# Fitting a nanobody to dynein light chain

How can a protein cover greasy side chains without stranding the charges beside them? This site on an Alveolata dynein light chain poses that problem, because its helices mix phenylalanine, methionine and alanine with glutamate and lysine. Burying nonpolar surface is favorable, but stripping water from an unpaired charge is costly.

Target sequence: MGESSTSREFQLPAVVAKGVDMSRERAAFAVEAAKKGYIALLKNDLKYWQEAAQMLKEEFDASFGGSWHVIVGQHFGAYVTHEAKQMIYIAIGPVHFLIYRHG

Starting nanobody: QVQLVETGGGLVQPGGSLRLSCTASGFKFDLASMNWVRQAPGKGLEWLSRILPLIGSKKYADSVKGRFTISRDNAKNTLYLQMNSLQPDDTAVYFCARPGLGGPPGIDGLDSWGQGTQVTVSS

Co-folded model of the target and the binder:
């Protein structure tokens, strides 16, 4: 039994959508992308928070067009202008993801 | 050390199909954006397609949309390009490539390249 590995298959902290101005389908996409970014950070496969932010931005730009912006971190304040229905704020444990389109 | 090796090129008749493979090592393949680019004889580089790592979002140049399909198998560290309905103007050396960290978008941001595989479409 790969006890530590198997029982430590990444049990994610609760994923909390702290603010949603986004369609249900696009929000589900955001949560999936954020989970994968979080896992990469947790495994130390990414060195910088910016790497996770870049990966999420690229997926959003590719899937939905426009100019998307992503902030990833454990503690930040943000007040941004965003297009209607194009913003989500997600927490996975201590890590927060602000994702929005503007421009 | 980053290594990208393309295989699967060859001679094919018009209307035919080929599947190219690109085997990767020396980096976390499952976290990399991967690209296909080609260079026809006497021409510049033409970006063809890209697949993103987290969701697998795909993009294609208009010249190949509908005929080519990009895919990846992260368990095998391998990128694929399925090419259908090939025509003589698809004749080129085909490269796989990975962008550098923080580089510009598009071809100019690709910093790791394979050596390429020749595809020739001819009667």

Numbering is sequential along each chain and follows no antibody scheme. All structures, and all judgments of stronger, weaker or unchanged binding, are computed rather than measured.

In the binder's first recognition loop, CDR1, Lys28 forms a salt bridge with target Asp45, and Leu31 rests against target Ala40, Asp45 and Met55. CDR2 supplies the remaining steady contacts. This design is the first reference, and a round's edits are carried forward only if they improve on the reference.

## Round 1: p.Pro53Tyr, p.Leu54Ile, p.Ile55Lys

Under these edits, the interface is predicted to become far weaker. In the reference, binder Pro53 and Leu54 cover target Met55, while binder Ile55 lies against target Phe29, Glu32, Ala33 and Glu59. Lysine may be costly to bury there, but the variant has no reliable pose to confirm this.

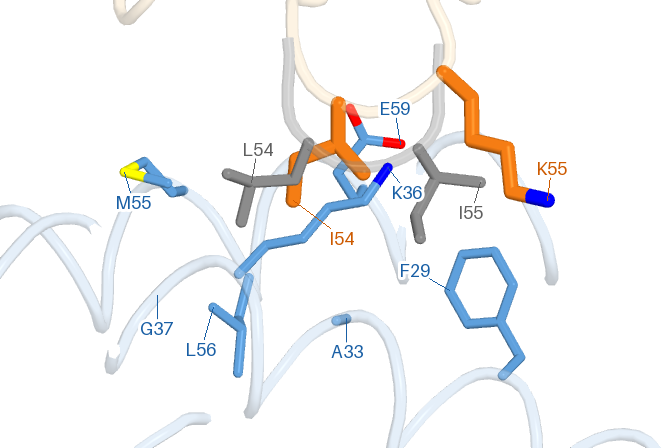
Edits p.Leu54Ile and p.Ile55Lys near target Phe29 and Met55, with old side chains gray, new ones orange and target residues blue. Only one of the repeated predictions is pictured each time, with dashes for its possible hydrogen bonds; the discussion ignores those that don't recur across predictions.

## Round 2: p.Pro53Tyr, p.Ile55Val, p.Ser57Lys

This form of the binder is predicted to grip far less tightly, and its placement is uncertain. Binder Ser57 gives up the hydroxyl suited to its hydrogen bonds with target Glu59 and Ser63. Shortening binder Ile55 and removing the rigid proline may also contribute.

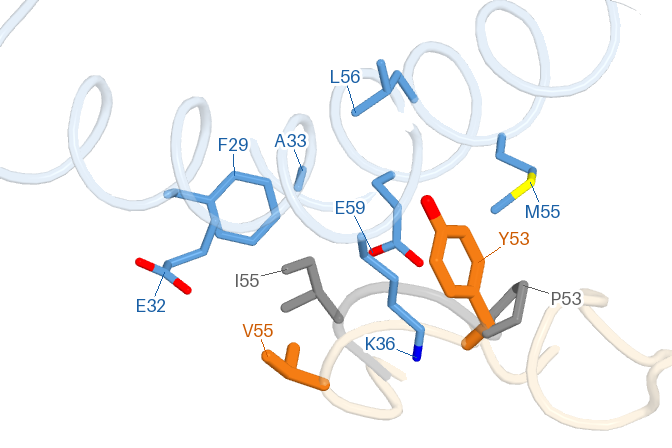
Edits p.Pro53Tyr and p.Ile55Val near target Phe29 and Met55.

## Round 3: p.Pro53Lys, p.Gly56Ser

Predicted binding deteriorates sharply versus the reference, and no dependable pose emerges. Binder Pro53 originally meets target Met55, whereas binder Gly56 only grazes target Glu59. Proline restricts the backbone and glycine permits unusual turns, so replacing both may distort the loop.

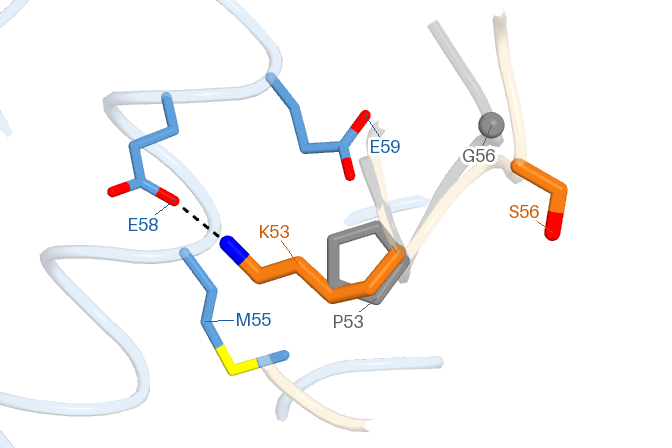
Edits p.Pro53Lys and p.Gly56Ser near target Met55 and Glu59.

## Round 4: p.Leu52Arg, p.Ile55Ala

Under this pair, the modelled interface becomes far weaker. Binder Leu52 lies along target Glu58 and Glu59, where arginine could in principle pair with an acid. The new contacts are uncertain, but alanine plausibly leaves target Phe29 uncovered.

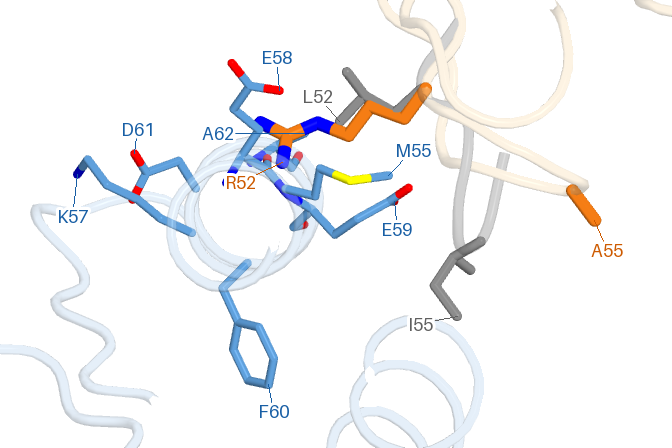
Edits p.Leu52Arg and p.Ile55Ala, overlaid on the earlier pose, near target Glu58 and Glu59.

## Round 5: p.Leu52Ile, p.Ile55Val, p.Ser57Val

This form is expected to grip less tightly and cannot be placed confidently. All three original residues contact target Glu59. Their replacements are nonpolar but branch next to the backbone, so together they may fit this surface poorly.

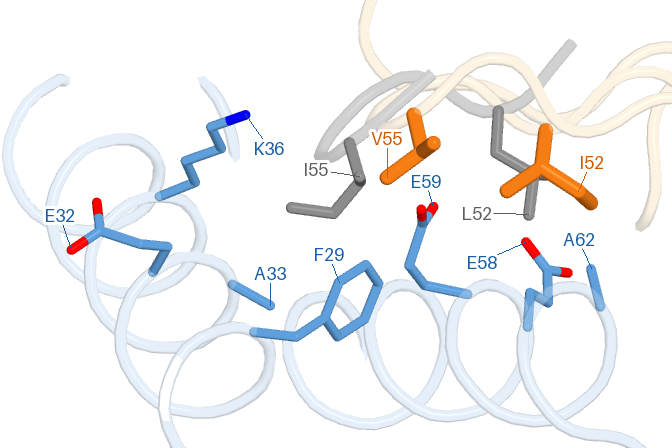
Edits p.Leu52Ile and p.Ile55Val near target Phe29 and Glu59.

## Round 6: p.Leu52Asp, p.Gly56Asp, p.Leu101Ile

Computed binding deteriorates versus the reference. The aspartates replace residues beside target Glu59, suggesting charge repulsion, although the pose is unresolved. Binder Leu101, in CDR3, only brushes target Glu51 beforehand.

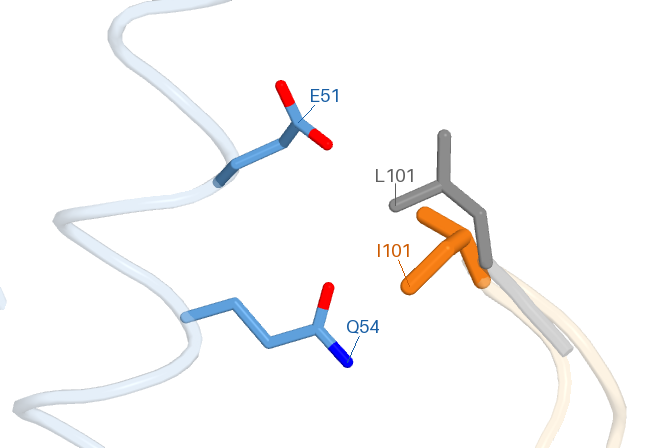
Edit p.Leu101Ile, overlaid on the earlier pose, near target Glu51 and Gln54.

## Round 7: p.Leu54Gln, p.Leu101Val

Under these edits, the predicted interface becomes far weaker, with no trustworthy pose. Binder Leu54 normally nestles among target Lys36, Met55, Leu56 and Glu59. Glutamine's polar amide probably suits that pocket poorly, though the valine may share responsibility.

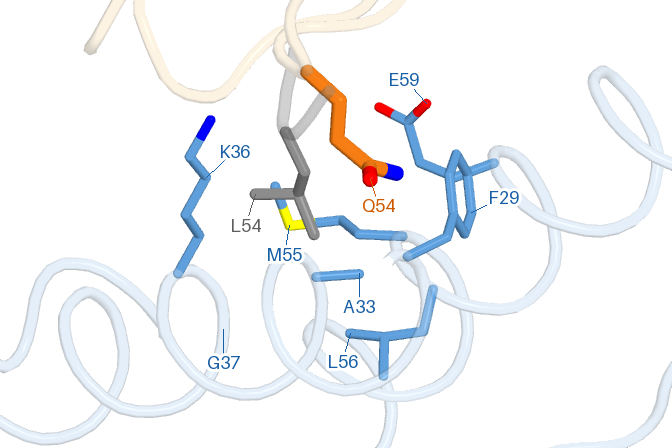
Edit p.Leu54Gln, overlaid on the earlier pose, near target Met55 and Leu56.

## Round 8: p.Pro99Arg, p.Ile107Leu

This form is predicted to grip more tightly and becomes the reference. Neither position contacts the target steadily, before or after, but binder Leu101 now settles against target Glu51. The benefit may come indirectly, through a reshaped CDR3.

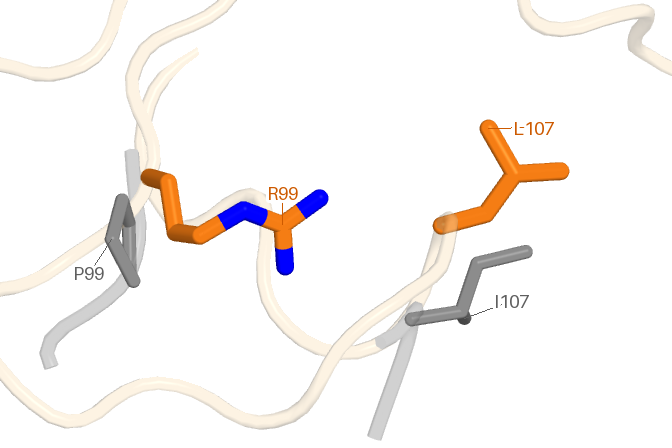
Edits p.Pro99Arg and p.Ile107Leu, with no target residue close enough to draw.

## Round 9: p.Leu54Lys, p.Gly56Ala

Predicted binding falls far below the reference, leaving the pose in doubt. Lysine would bring a charge to where binder Leu54 meets target Met55 and Leu56, close to the positive target Lys36. Alanine may also constrain the turn.

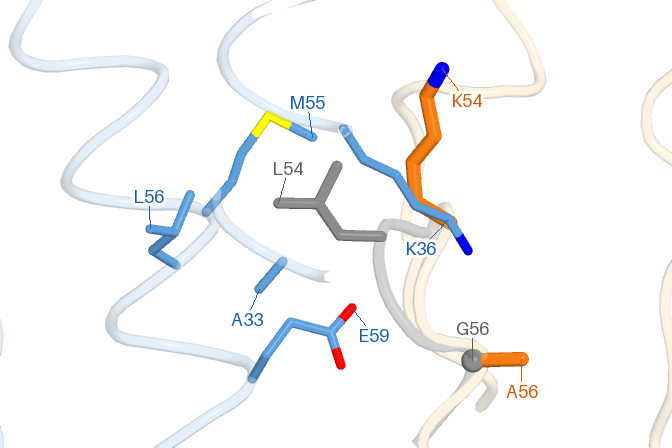
Edits p.Leu54Lys and p.Gly56Ala, overlaid on the earlier pose, near target Lys36 and Met55.

## Round 10: p.Arg50Asn, p.Leu52Tyr, p.Ile55Arg

Under these edits, the modelled interface becomes far weaker, and the binder shifts. Its position 50 loses a faint contact with target Ala62, and its Tyr52 trades target Glu59 for Ala62. Binder Arg55 still reaches target Phe29 but leaves Glu32 and Ala33, suggesting that a long, charged chain replaces isoleucine poorly.

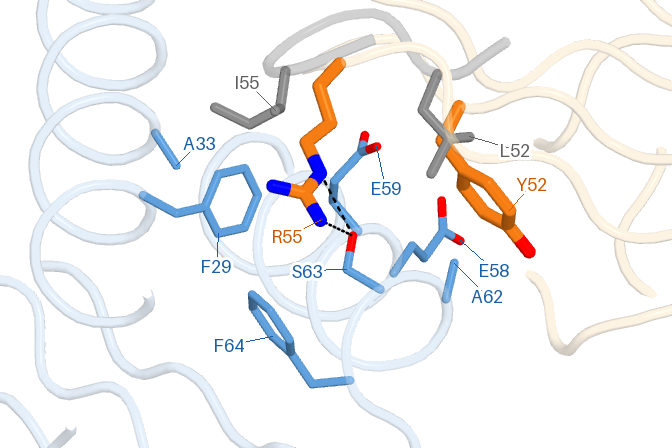
Edits p.Leu52Tyr and p.Ile55Arg near target Phe29, Glu58 and Ala62.

## Round 11: p.Pro53Leu, p.Leu54Gly

This form is expected to grip far less tightly. Both original residues touch target Met55, and the new arrangement is uncertain. Glycine has no side chain to fill the leucine's pocket, and losing proline probably loosens the loop further.

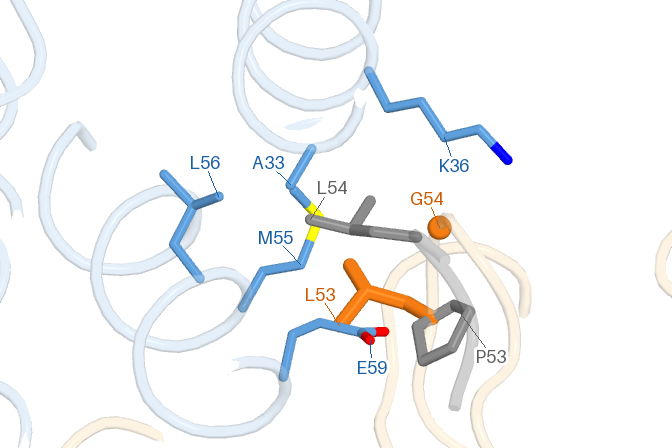
Edits p.Pro53Leu and p.Leu54Gly near target Met55 and Leu56.

## Round 12: p.Asp30Glu, p.Gly100Lys

Predicted binding holds about steady, so the reference stands. Neither original residue has a lasting target contact, nor does binder Lys100. The longer binder Glu30 approaches the like charge of target Asp45, apparently at little net cost.

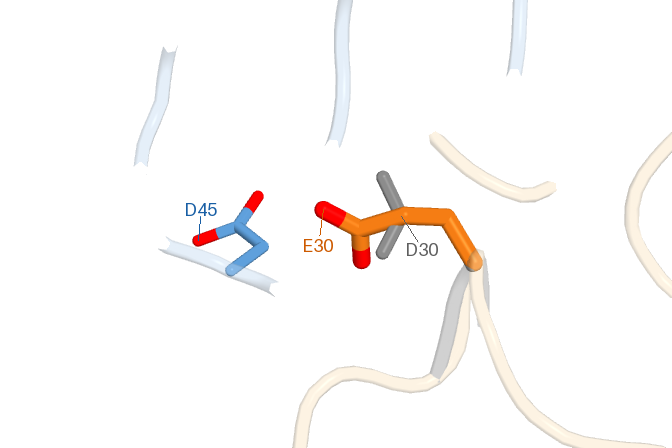
Edit p.Asp30Glu near target Asp45.

## Round 13: p.Ser57Val, p.Gly102Asn

Under this pair, the computed interface becomes neither clearly stronger nor weaker, and neither edit is kept. Binder Val57 exchanges serine's hydrogen bonds for packing against target Phe29, Ala62 and Ser63, perhaps an even trade. Binder Asn102 only skims the surface, while the backbone of neighboring Leu101 gains a hydrogen bond to target Gln54.

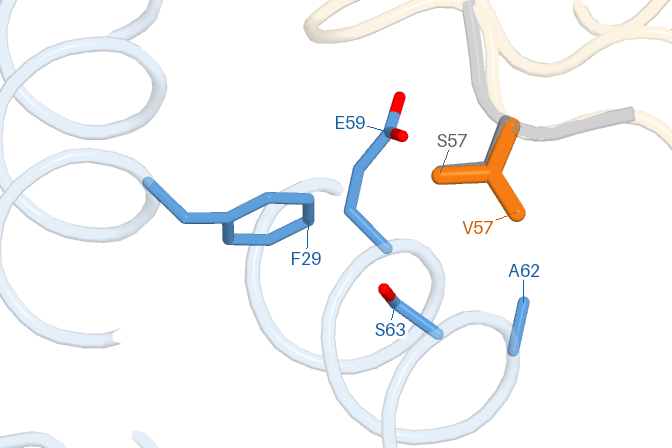
Edit p.Ser57Val near target Phe29, Ala62 and Ser63.

## Round 14: p.Leu52Lys, p.Leu101Thr

This form is predicted to grip far less tightly and finds no settled pose. In the reference, binder Leu52 lies against target Glu58 and Glu59, and binder Leu101 against target Glu51. Glutamate has a nonpolar stem, which leucine may cover better than these polar replacements.

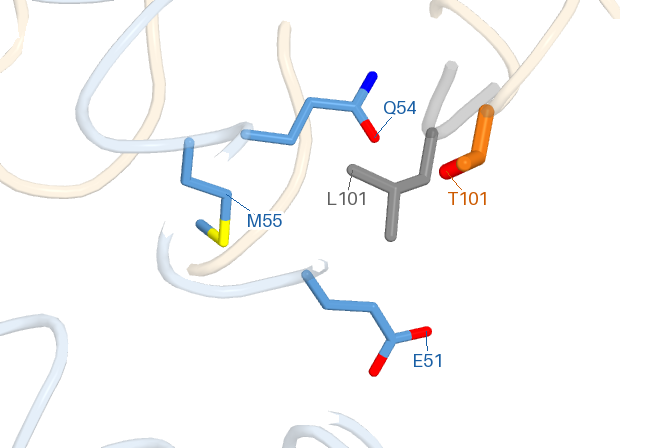
Edit p.Leu101Thr, overlaid on the earlier pose, near target Glu51 and Gln54.

## Round 15: p.Ile55Ala, p.Pro104Phe

Modelled binding deteriorates steeply versus the reference, and the pose is unreliable. Binder Pro104 has no steady target contact, so lost isoleucine packing around target Phe29 and Ala33 is the likelier cause, though it is not isolated.

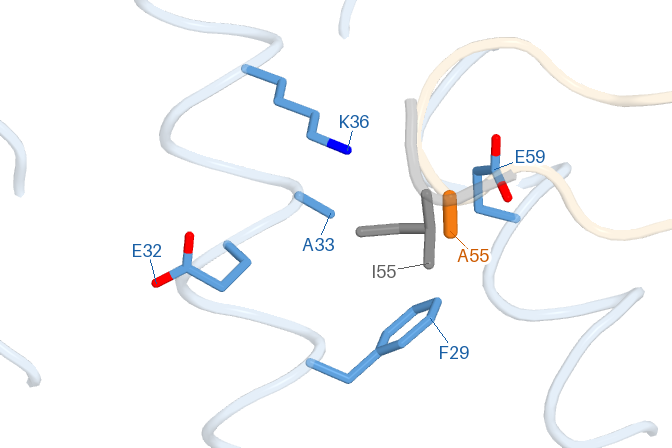
Edit p.Ile55Ala near target Phe29 and Ala33.

## Round 16: p.Ile55Phe, p.Pro104Lys

Under these edits, the interface is predicted to become stronger, and both enter the reference. Binder Phe55 keeps isoleucine's partners and adds target Lys36, suggesting that the broad ring covers this patch more fully.

Binder Lys104 makes no steady contact, yet elsewhere in CDR3, Gly100 and Gly102 gain backbone hydrogen bonds to target Gln54, and binder Leu101 reaches target Gln50. Meanwhile, binder Pro53 leaves target Met55, and binder Leu54 loses its contact with target Leu56 and its hydrogen bond to target Lys36. Either edit could drive the net gain.

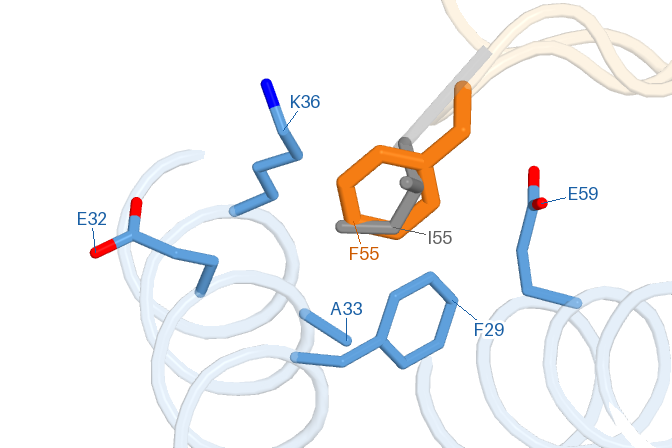
Edit p.Ile55Phe near target Phe29, Ala33 and Lys36.

## Round 17: p.Ser57Val, p.Gly102Leu, p.Pro105Gly

This form is predicted to grip more tightly and becomes the reference. Binder Ser57 has only glancing contacts by now, so valine probably sacrifices little to rest on target Ala62. Binder Leu102 retains the backbone hydrogen bond to target Gln54 and adds packing against target Gln50 and Glu51, using a side chain that glycine lacks.

Binder position 105 still has no steady partner, but binder Arg99 gains a salt bridge to target Glu58. These gains apparently outweigh the contacts that binder Leu31, Gly100 and Leu101 lose with target Leu46, Gln54 and Gln50, respectively.

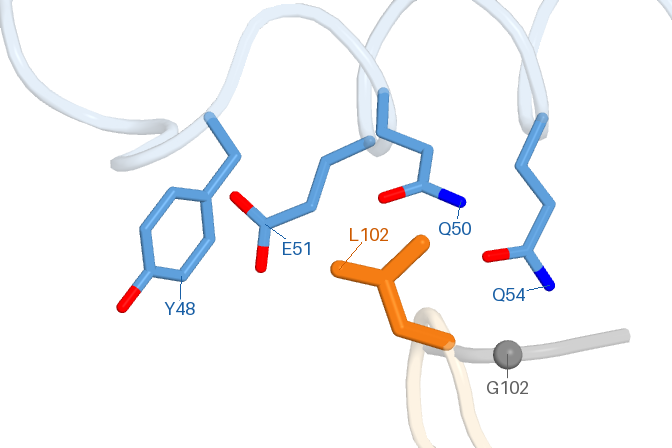
Edit p.Gly102Leu near target Gln50, Glu51 and Gln54.

## Round 18: p.Leu31Phe, p.Leu54Trp

Predicted binding deteriorates versus the reference. Both rings keep the leucines' partners and reach target Leu46, and the tryptophan also meets target Gly37 and Leu56. The added contacts do not explain the decline, though crowding is possible.

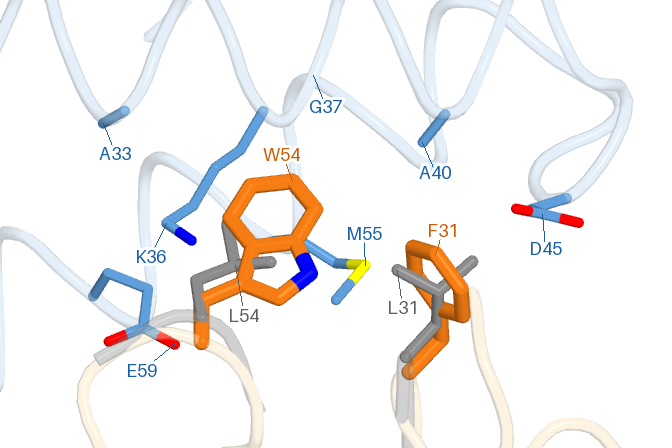
Edits p.Leu31Phe and p.Leu54Trp near target Lys36, Ala40 and Met55.

## Round 19: p.Leu52Arg, p.Phe55Met, p.Leu102Gly

Under these edits, the computed interface becomes far weaker. Binder Arg52 gains a salt bridge to target Glu59, and binder Met55 keeps the ring's partners. However, binder Gly102 surrenders leucine's hold on target Gln50, Glu51 and Gln54. The binder also loses its Arg99 salt bridge and packing by Val57 and Leu101, while its Asp30 nears the like charge of target Asp45. The new ion pair seemingly cannot repay these costs.

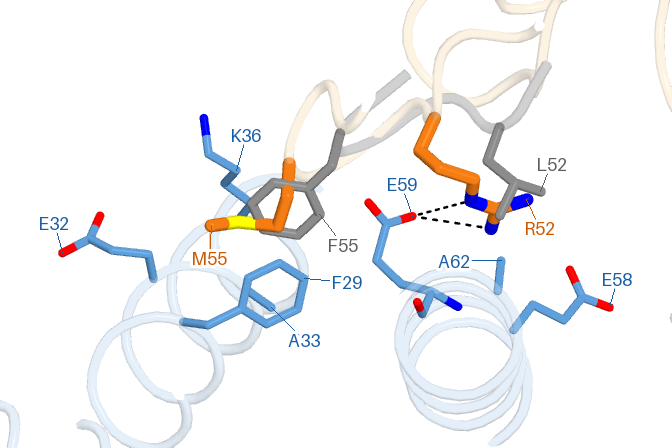
Edits p.Leu52Arg and p.Phe55Met near target Phe29 and Glu59.

## What this target wants from a binder

The best design comes from round 17 and is predicted to bind far better than the start. It carries p.Ile55Phe, p.Ser57Val, p.Pro99Arg, p.Gly102Leu, p.Pro104Lys, p.Pro105Gly and p.Ile107Leu, and its interface is modelled with confidence.

Final sequence: QVQLVETGGGLVQPGGSLRLSCTASGFKFDLASMNWVRQAPGKGLEWLSRILPLFGVKKYADSVKGRFTISRDNAKNTLYLQMNSLQPDDTAVYFCARRGLLGKGGLDGLDSWGQGTQVTVSS

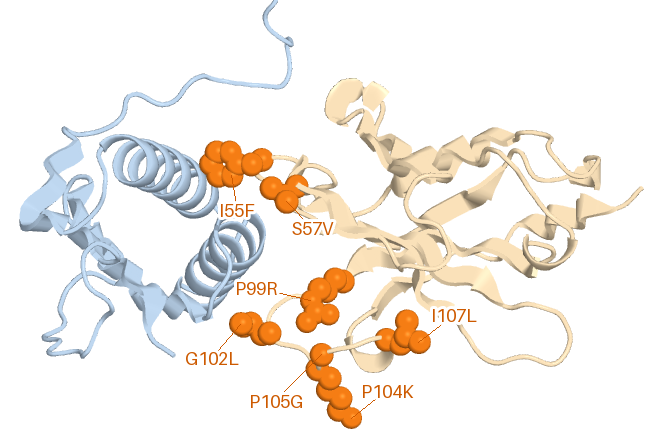
The final complex, with the target pale blue, the binder pale orange and side chains changed from the start as orange spheres.

The predictions favor a nonpolar center flanked by salt bridges. On the binder, Leu31 and Leu54 cover target Met55, Phe55 spreads over target Phe29 and Ala33, Leu52 lies along target Glu59, and Val57 meets target Ala62. Binder Leu101 and Leu102 extend the interface across target Glu51 and Gln54. Backbone hydrogen bonds engage target Glu59 and Gln54, while binder Lys28 and Arg99 pair with target Asp45 and Glu58.

The predictions disfavor charges at binder positions 52 to 56, small side chains at 54 or 55, and enlarging 31 and 54 together. They also support keeping binder Pro53 and Gly56. Because the edits come in groups, each preference at a single position remains an inference.